Designing a nanobody against a partly oily, partly charged face of YjcQ

This site on the YjcQ protein poses a mixed chemical problem. Its largely helical surface puts aromatic and aliphatic side chains next to several glutamates, with basic residues nearby. A binder has to cover the nonpolar part without stranding the charges away from water or a partner.

Target sequence: MEVRTMAKDDMFKIIYCILKELYECMKQGVNVNKEDISYERFGIPYSYWLDIIIQMQEKGFINGVRCRMTKGTGRIVNYDEIGITFDGVEYLEENSVMKKVRETLKDIKDIVPRL

Starting nanobody (VHH): DVQLQASGGGSVQAGGSLRLSCVASQNIVDISLMGWYRQVPGSQRERVALILGGRTEYAGSVEGRFTISRDNAKNSIYLQMNNLKPEDSAVYYCRALDGDSYWGQGTQVTVSS

Modelled complex:
Amino acid sequence: MEVRTMAKDDMFKIIYCILKELYECMKQGVNVNKEDISYERFGIPYSYWLDIIIQMQEKGFINGVRCRMTKGTGRIVNYDEIGITFDGVEYLEENSVMKKVRETLKDIKDIVPRL
Amino acid sequence: DVQLQASGGGSVQAGGSLRLSCVASQNIVDISLMGWYRQVPGSQRERVALILGGRTEYAGSVEGRFTISRDNAKNSIYLQMNNLKPEDSAVYYCRALDGDSYWGQGTQVTVSS
Repeated sequence: MEVRTMAKDDMFKIIYCILKELYECMKQGVNVNKEDISYERFGIPYSYWLDIIIQMQEKGFINGVRCRMTKGTGRIVNYDEIGITFDGVEYLEENSVMKKVRETLKDIKDIVPRL
Repeated sequence: DVQLQASGGGSVQAGGSLRLSCVASQNIVDISLMGWYRQVPGSQRERVALILGGRTEYAGSVEGRFTISRDNAKNSIYLQMNNLKPEDSAVYYCRALDGDSYWGQGTQVTVSS
């Protein structure tokens, strides 16, 4: 039985996949299918996925996510309008880590099945 | 490799207008993040205006005065600069972001009081 193992670099692979999906939807003028960017899709715990989402929004790469933090526990209240920002597009396309992830993911389909 | 050719700079009195043009060597203007940046000697380039699809974004200092647009048939973007101020004086660069960043050569804009 093969267990999906998350190395430190896997966080950046997840960030890449989320930004890429949002970017492609933005270019086509459609809303993202939230299942394509869900924690279940990536096979990770909800709390880890939520931390990634919050950090991307805090850095200004995405918008349209509303969260509630209660006693250090967070949950998404609503993200129907989740979208990539221009800062997110620049990060996705130009950042050296994102470029490295993009090349790596072309060779590893197990983490990014839509590639 | 994408080549970008910027033009349209010049000298104008405060309150005047200029229109910058940037022509791309490939059909990338309608599918890539395009933009205008400016740089004053001794400073970092600052973002002026971006366009992607039907969306635009402007620096706060130029909003309402500058308009970015594109013409896909001519593989070009433009920057209409109205009500110019001396602080708009800079070398203006166009940029295409498509996996990598491609920069045009600068065009000088000088606004006198």

All structures and binding changes here are computed predictions, not measurements. Numbering runs sequentially along each chain and follows no antibody scheme.

In the starting model, binder Leu33, Leu50 and Leu52 cover a patch formed by target Tyr23, Met26, Phe86 and Val89. Binder Arg47 and Arg95 pair with target carboxylates, while CDR3 runs alongside target Glu90, Glu93 and Glu94. Every replacement is made in the binder and compared with the parent sequence, meaning the best design so far.

1. With p.Ile31Val + p.Glu57Asp, in CDR1 and CDR2, predicted affinity is essentially unchanged. Both side chains lose one carbon. Binder residue 31 still only grazes target Tyr23 and Lys27, and residue 57 still rests on target Phe86, so neither extra carbon seems to contribute much. The parent sequence stays.

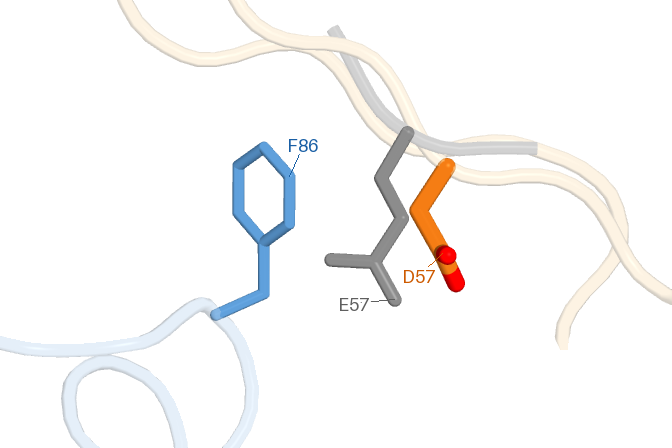
The p.Glu57Asp replacement beside target Phe86, with the old side chain gray, the new one orange and target residues blue. In every panel, a dashed line is a polar contact in that particular model; the text follows the consensus of the predictions, so the two can differ.

2. The CDR3 pair p.Leu97Ile + p.Ser101Val ranks far lower and is discarded. Binder Leu97 lies against target Glu90, Glu93 and Glu94, and Ser101 skims Glu94, but the variant yields no reliable bound arrangement. Both new residues branch at the beta carbon, which could disturb the loop, though this trial cannot separate their effects.

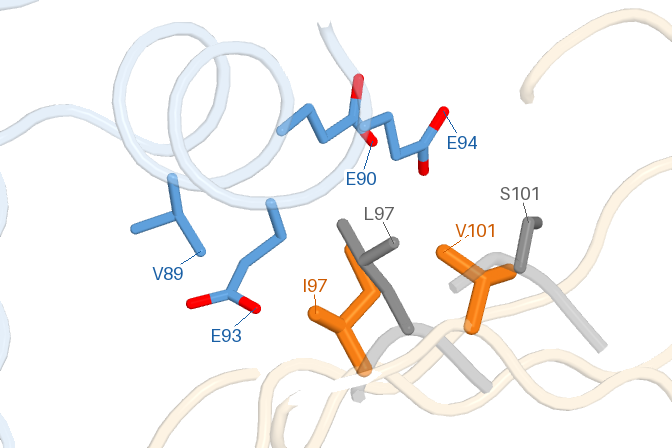
The p.Leu97Ile + p.Ser101Val replacements with target Val89, Glu90, Glu93 and Glu94.

3. Introducing p.Leu97Thr is expected to reduce affinity, so leucine stays. Again the model cannot place the binder with confidence. Glutamates have nonpolar stems that a leucine can lean on, and the shorter, more polar threonine may cover them poorly.

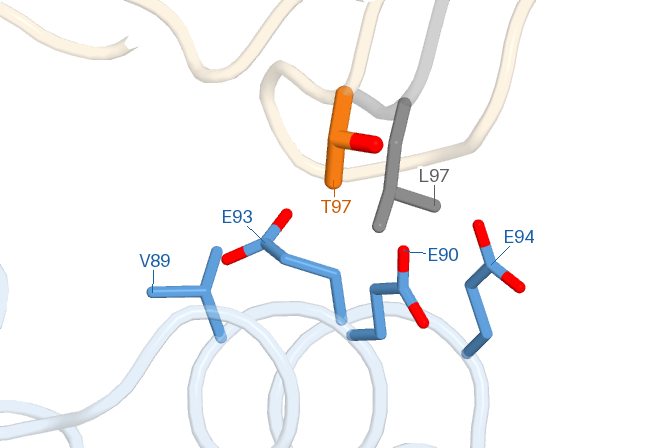
The p.Leu97Thr replacement near target Val89, Glu90, Glu93 and Glu94.

4. In CDR2, p.Leu50Lys leaves the ranking about level and is not adopted. Lysine keeps leucine's contact with target Phe86 and adds a salt bridge to target Glu90. Meanwhile, framework Arg47 of the binder loses its bridges to target Asp87 and Glu90, so the gain and the loss may cancel.

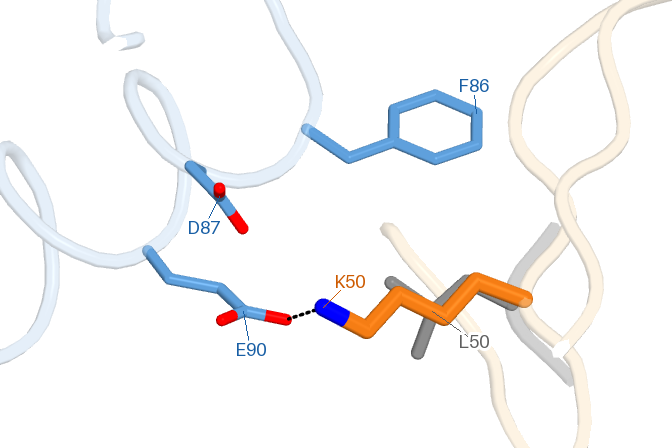
The p.Leu50Lys replacement with target Phe86, Asp87 and Glu90.

5. The modelled interface holds steady with p.Glu57Met, and the parent sequence is retained. Methionine meets target Phe86 just as glutamate does. Since acidic and nonpolar side chains fare alike here, this contact probably depends little on charge.

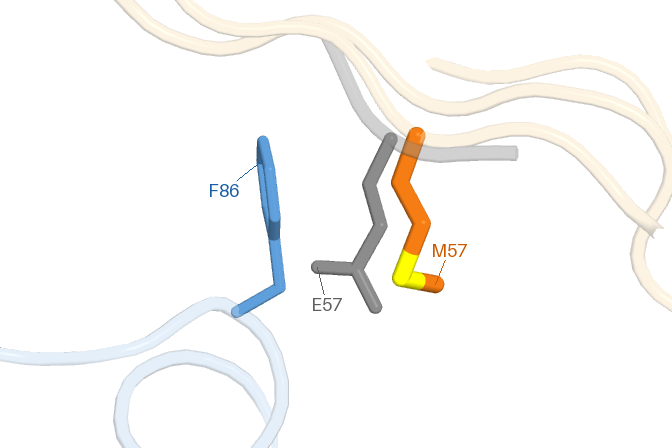
The p.Glu57Met replacement next to target Phe86.

6. For p.Arg55Asn in CDR2, predicted affinity hardly moves. Arginine touches target Met26, while asparagine touches both Met26 and Phe86. The long, positive side chain appears dispensable in this background, but the added contact brings no clear benefit, and arginine remains.

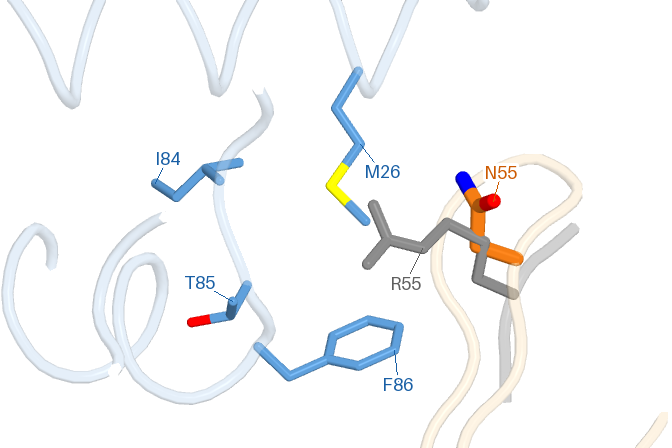
The p.Arg55Asn replacement with target Met26, Ile84, Thr85 and Phe86.

7. Combining p.Glu57Pro + p.Ser101His makes the modelled interface deteriorate sharply, and both are dropped. The old residues contact target Phe86 and, faintly, Glu94, whereas the variant has no dependable docking geometry. Proline restricts the backbone and removes its amide hydrogen, and histidine is much bulkier than serine. Either could be responsible.

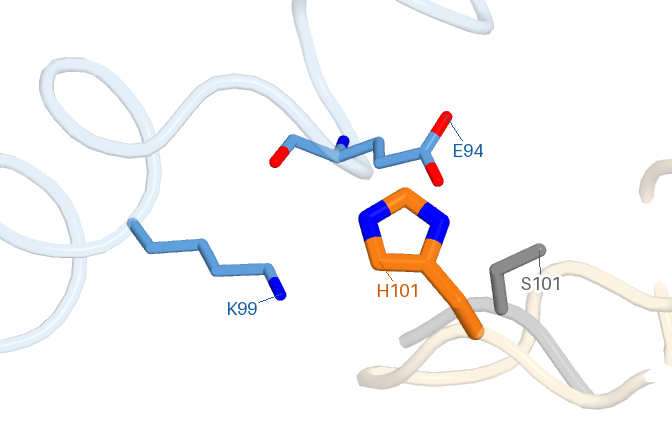
The p.Ser101His replacement near target Glu94 and Lys99, with the variant laid onto the earlier design's pose.

8. With p.Gly99Gln in CDR3, predicted affinity rises. Binder Gly99 offers backbone hydrogen bonds to target Glu93 and Arg102. Glutamine keeps both and also lays its side chain against Arg102. A neutral, polar group plausibly suits this spot because it adds contact surface between opposite charges without repelling either. This variant becomes the parent sequence.

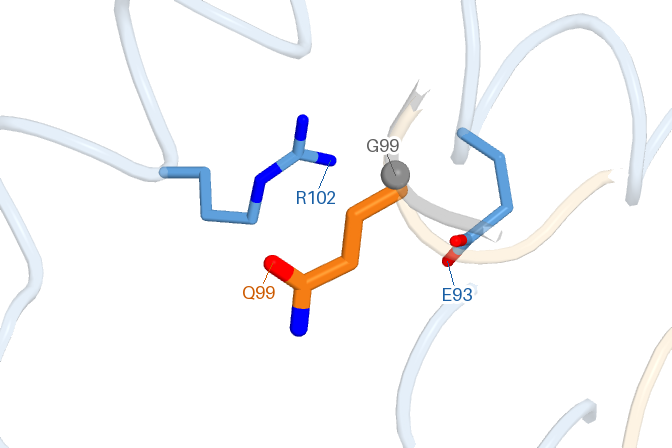
The p.Gly99Gln replacement with target Glu93 and Arg102.

9. The variant carrying p.Leu97Phe ranks lower and is set aside. In the parent sequence, binder Leu97 now contacts target Val89 as well as Glu90, Glu93 and Glu94. Phenylalanine gives up Glu94, and binder Leu52 and Gln99 lose their packing on target Tyr23 and Arg102, respectively. New backbone hydrogen bonds to target Tyr23 and Glu93 appear, and binder Asp98 no longer crowds the like-charged Glu93. The ring seems to shift the interface at a net cost.

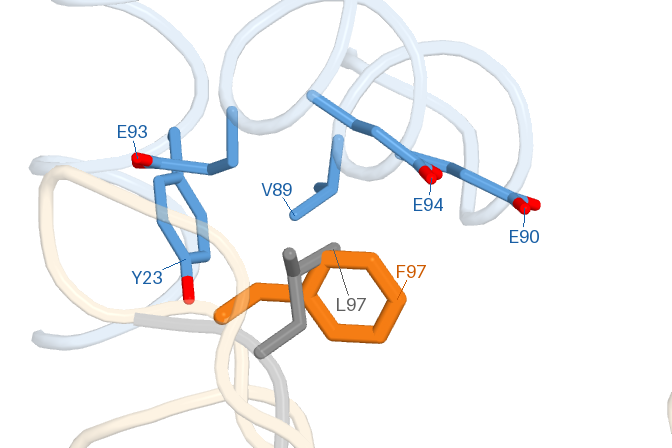
The p.Leu97Phe replacement with target Tyr23, Val89, Glu90, Glu93 and Glu94.

10. Predicted affinity falls with p.Leu52Ile in CDR2, so it is not kept. Leucine spans target Tyr23, Met26 and Phe86, while isoleucine trades Tyr23 for Val89. Binder Leu33 also comes off target Phe86, and binder Gln99 off target Arg102. New contacts from binder Ser32 to target Lys27 and binder Arg55 to target Phe86 do not compensate. The two isomers are similarly hydrophobic, which points to shape as the deciding factor.

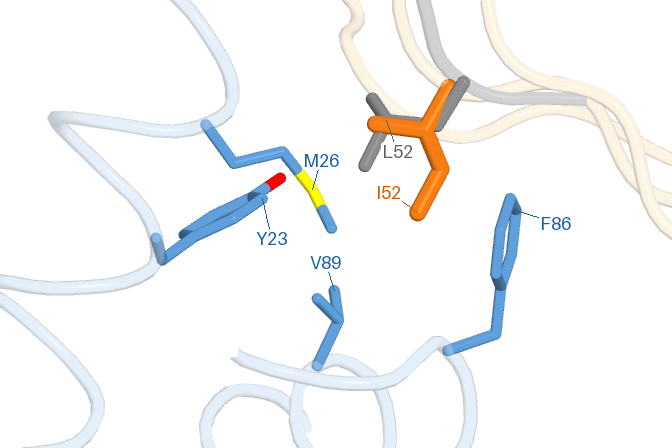
The p.Leu52Ile replacement with target Tyr23, Met26, Phe86 and Val89.

11. Making p.Arg55Val is expected to reduce affinity, and arginine is retained. Valine contacts target Met26 and Phe86, as asparagine does in the level result of trial 6, so the contacts do not explain the drop. This loop position may prefer a polar residue or disfavor beta branching.

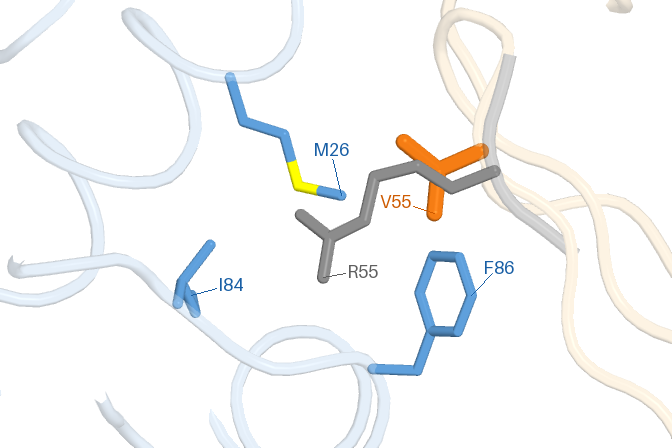
The p.Arg55Val replacement with target Met26, Ile84 and Phe86.

12. In CDR1, p.Ser32Gly ranks about even with the parent sequence, which stays in place. Serine has no consistent contact with the target, and glycine merely brushes target Tyr23. Losing the hydroxyl and freeing the backbone appear to matter little by themselves.

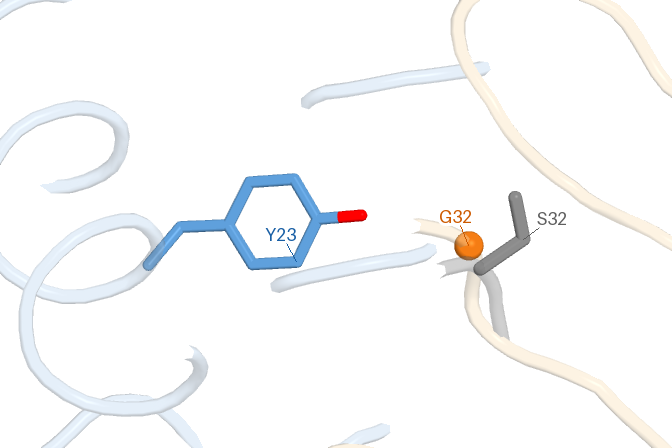
The p.Ser32Gly replacement near target Tyr23.

13. With p.Ser32Gly + p.Asp98Lys, in CDR1 and CDR3, the modelled interface improves. Binder Asp98 sits close to target Glu93, pairing two negative charges. Lysine removes that repulsion while making only light contact. Binder Gly32 skims target Tyr23 and Lys27, and backbone hydrogen bonds form from binder Asp30 to Lys27 and from binder Leu33 to Tyr23. Since glycine alone changes little, the charge reversal is the likelier cause, although the two may cooperate. Both are carried forward.

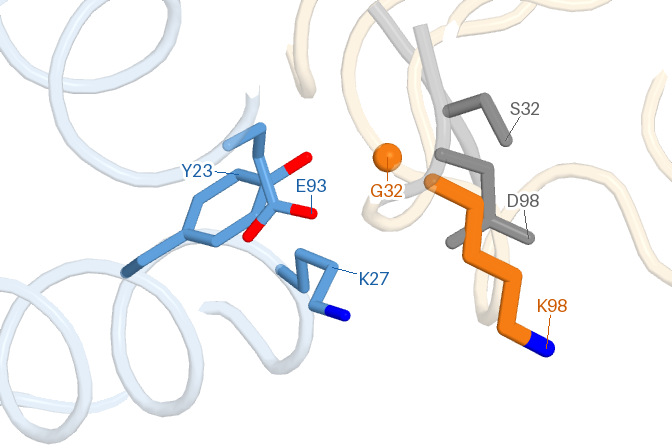
The p.Ser32Gly + p.Asp98Lys replacements with target Tyr23, Lys27 and Glu93.

14. On this parent sequence, p.Leu97Ile has no clear effect on predicted affinity, and leucine stays. Isoleucine loses target Val89 but still covers Glu90, Glu93 and Glu94. An aliphatic side chain of leucine's size therefore seems sufficient. That casts suspicion on p.Ser101Val in trial 2, though the background has changed since then.

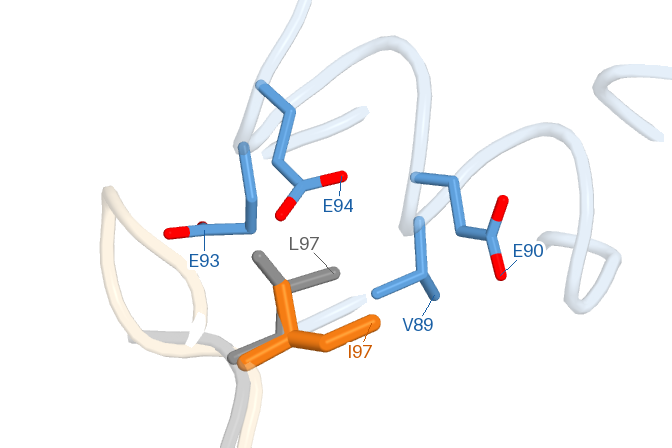
The p.Leu97Ile replacement with target Val89, Glu90, Glu93 and Glu94.

15. Tried again, p.Leu50Lys is expected to enhance affinity and joins the parent sequence. As in trial 4, lysine keeps the contact with target Phe86 and bridges to Glu90, but this time no other contact is lost in exchange. Its hydrocarbon stem and charged tip suit a boundary between a ring and a carboxylate, and the benefit apparently depends on the surrounding sequence.

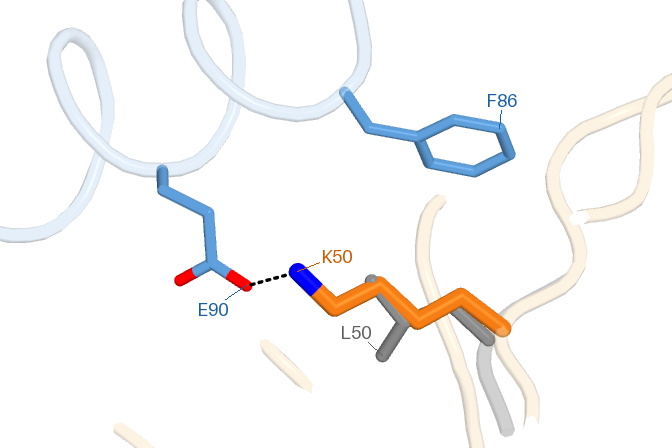
The p.Leu50Lys replacement with target Phe86 and Glu90.

16. The CDR1 replacement p.Leu33Tyr ranks lower and is left out. Tyrosine preserves the backbone hydrogen bond to target Tyr23 and the packing on Phe86 and Val89, while also contacting and hydrogen bonding to Glu90. However, binder Arg95 loses its salt bridge to Glu90, and Leu52 replaces Leu97 as a binder contact for target Val89. The larger side chain probably displaces a better partner for that glutamate.

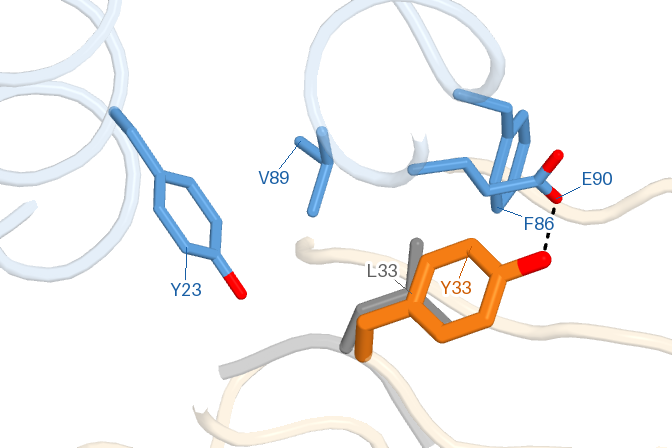
The p.Leu33Tyr replacement with target Tyr23, Phe86, Val89 and Glu90.

17. Predicted affinity falls steeply with the CDR1 pair p.Val29Leu + p.Leu33Ala, and neither is kept. Binder residue 29 stays peripheral, grazing target Lys27 but no longer Gln28. Alanine retains the backbone bond to target Tyr23 but cannot reach Phe86 or Val89. Among other shifts, binder Arg55 leaves Phe86 and binder Asp100 approaches the like-charged target Glu94. Lost nonpolar packing is a plausible cause, but neither replacement is tested alone.

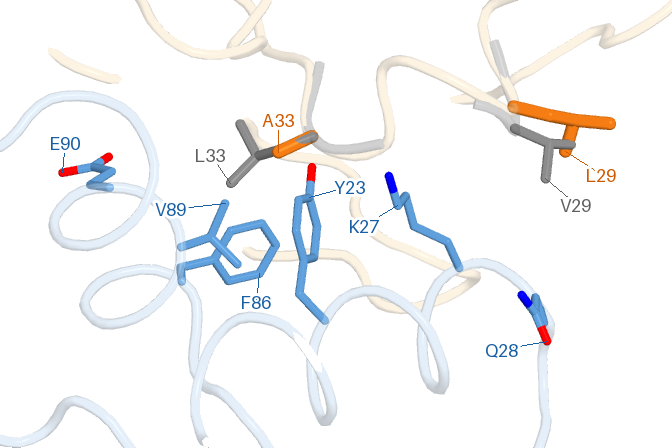
The p.Val29Leu + p.Leu33Ala replacements with target Tyr23, Lys27, Gln28, Phe86, Val89 and Glu90.

18. With p.Thr56Val in CDR2, the ranking is practically the same, and threonine remains. Both side chains only brush target Phe86, so exchanging a hydroxyl for a methyl group presumably alters little of the interface.

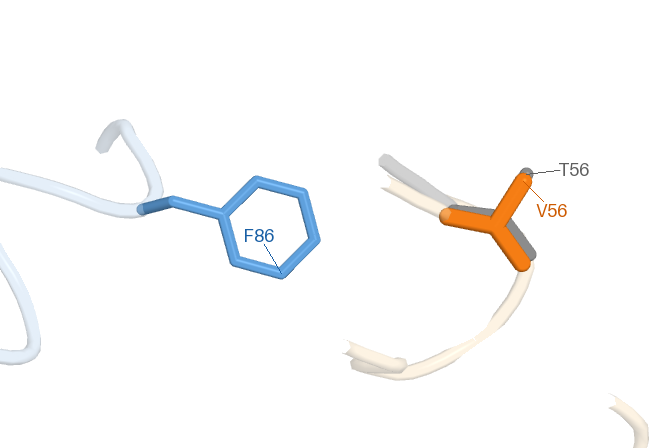
The p.Thr56Val replacement near target Phe86.

The best design overall comes from trial 15 and carries p.Ser32Gly + p.Leu50Lys + p.Asp98Lys + p.Gly99Gln. It ranks far higher than the starting nanobody, although its predicted interface is only moderately confident.

Final sequence: DVQLQASGGGSVQAGGSLRLSCVASQNIVDIGLMGWYRQVPGSQRERVAKILGGRTEYAGSVEGRFTISRDNAKNSIYLQMNNLKPEDSAVYYCRALKQDSYWGQGTQVTVSS

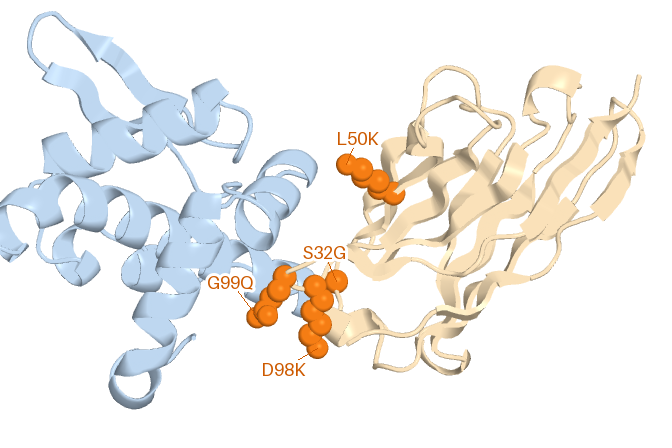
The final complex, with the target pale blue, the binder pale orange and side chains that differ from the start shown as orange spheres.

On the nonpolar patch of target Tyr23, Met26, Phe86 and Val89, the predictions favor leucines at binder positions 33 and 52, with CDR1 backbone hydrogen bonds to target Tyr23 and Lys27 alongside. Binder position 55 does better with arginine or asparagine than with valine, while positions 31, 56 and 57 tolerate the conservative changes tried.

Along the acidic helix, they favor a leucine-sized aliphatic residue at binder position 97, surrounded by complementary charges. Binder Lys50 and Arg95 share target Glu90, Arg95 also pairs with Glu94, and Lys98, introduced together with Gly32, replaces an acid near target Glu93. Further along, binder Gln99 rests on target Arg102, binder Asp100 pairs with target Lys99, and binder Ser101 hydrogen bonds to target Glu94.

The predictions argue against aromatic rings at binder positions 33 and 97, isoleucine at 52, threonine at 97 and probably an acid at 98. Alanine at 33, proline at 57 and larger residues at 29 or 101 deserve caution, though each appears only in a pair. Above all, the modelled gains come from additions that leave the central leucine packing and the Arg95 salt bridges intact.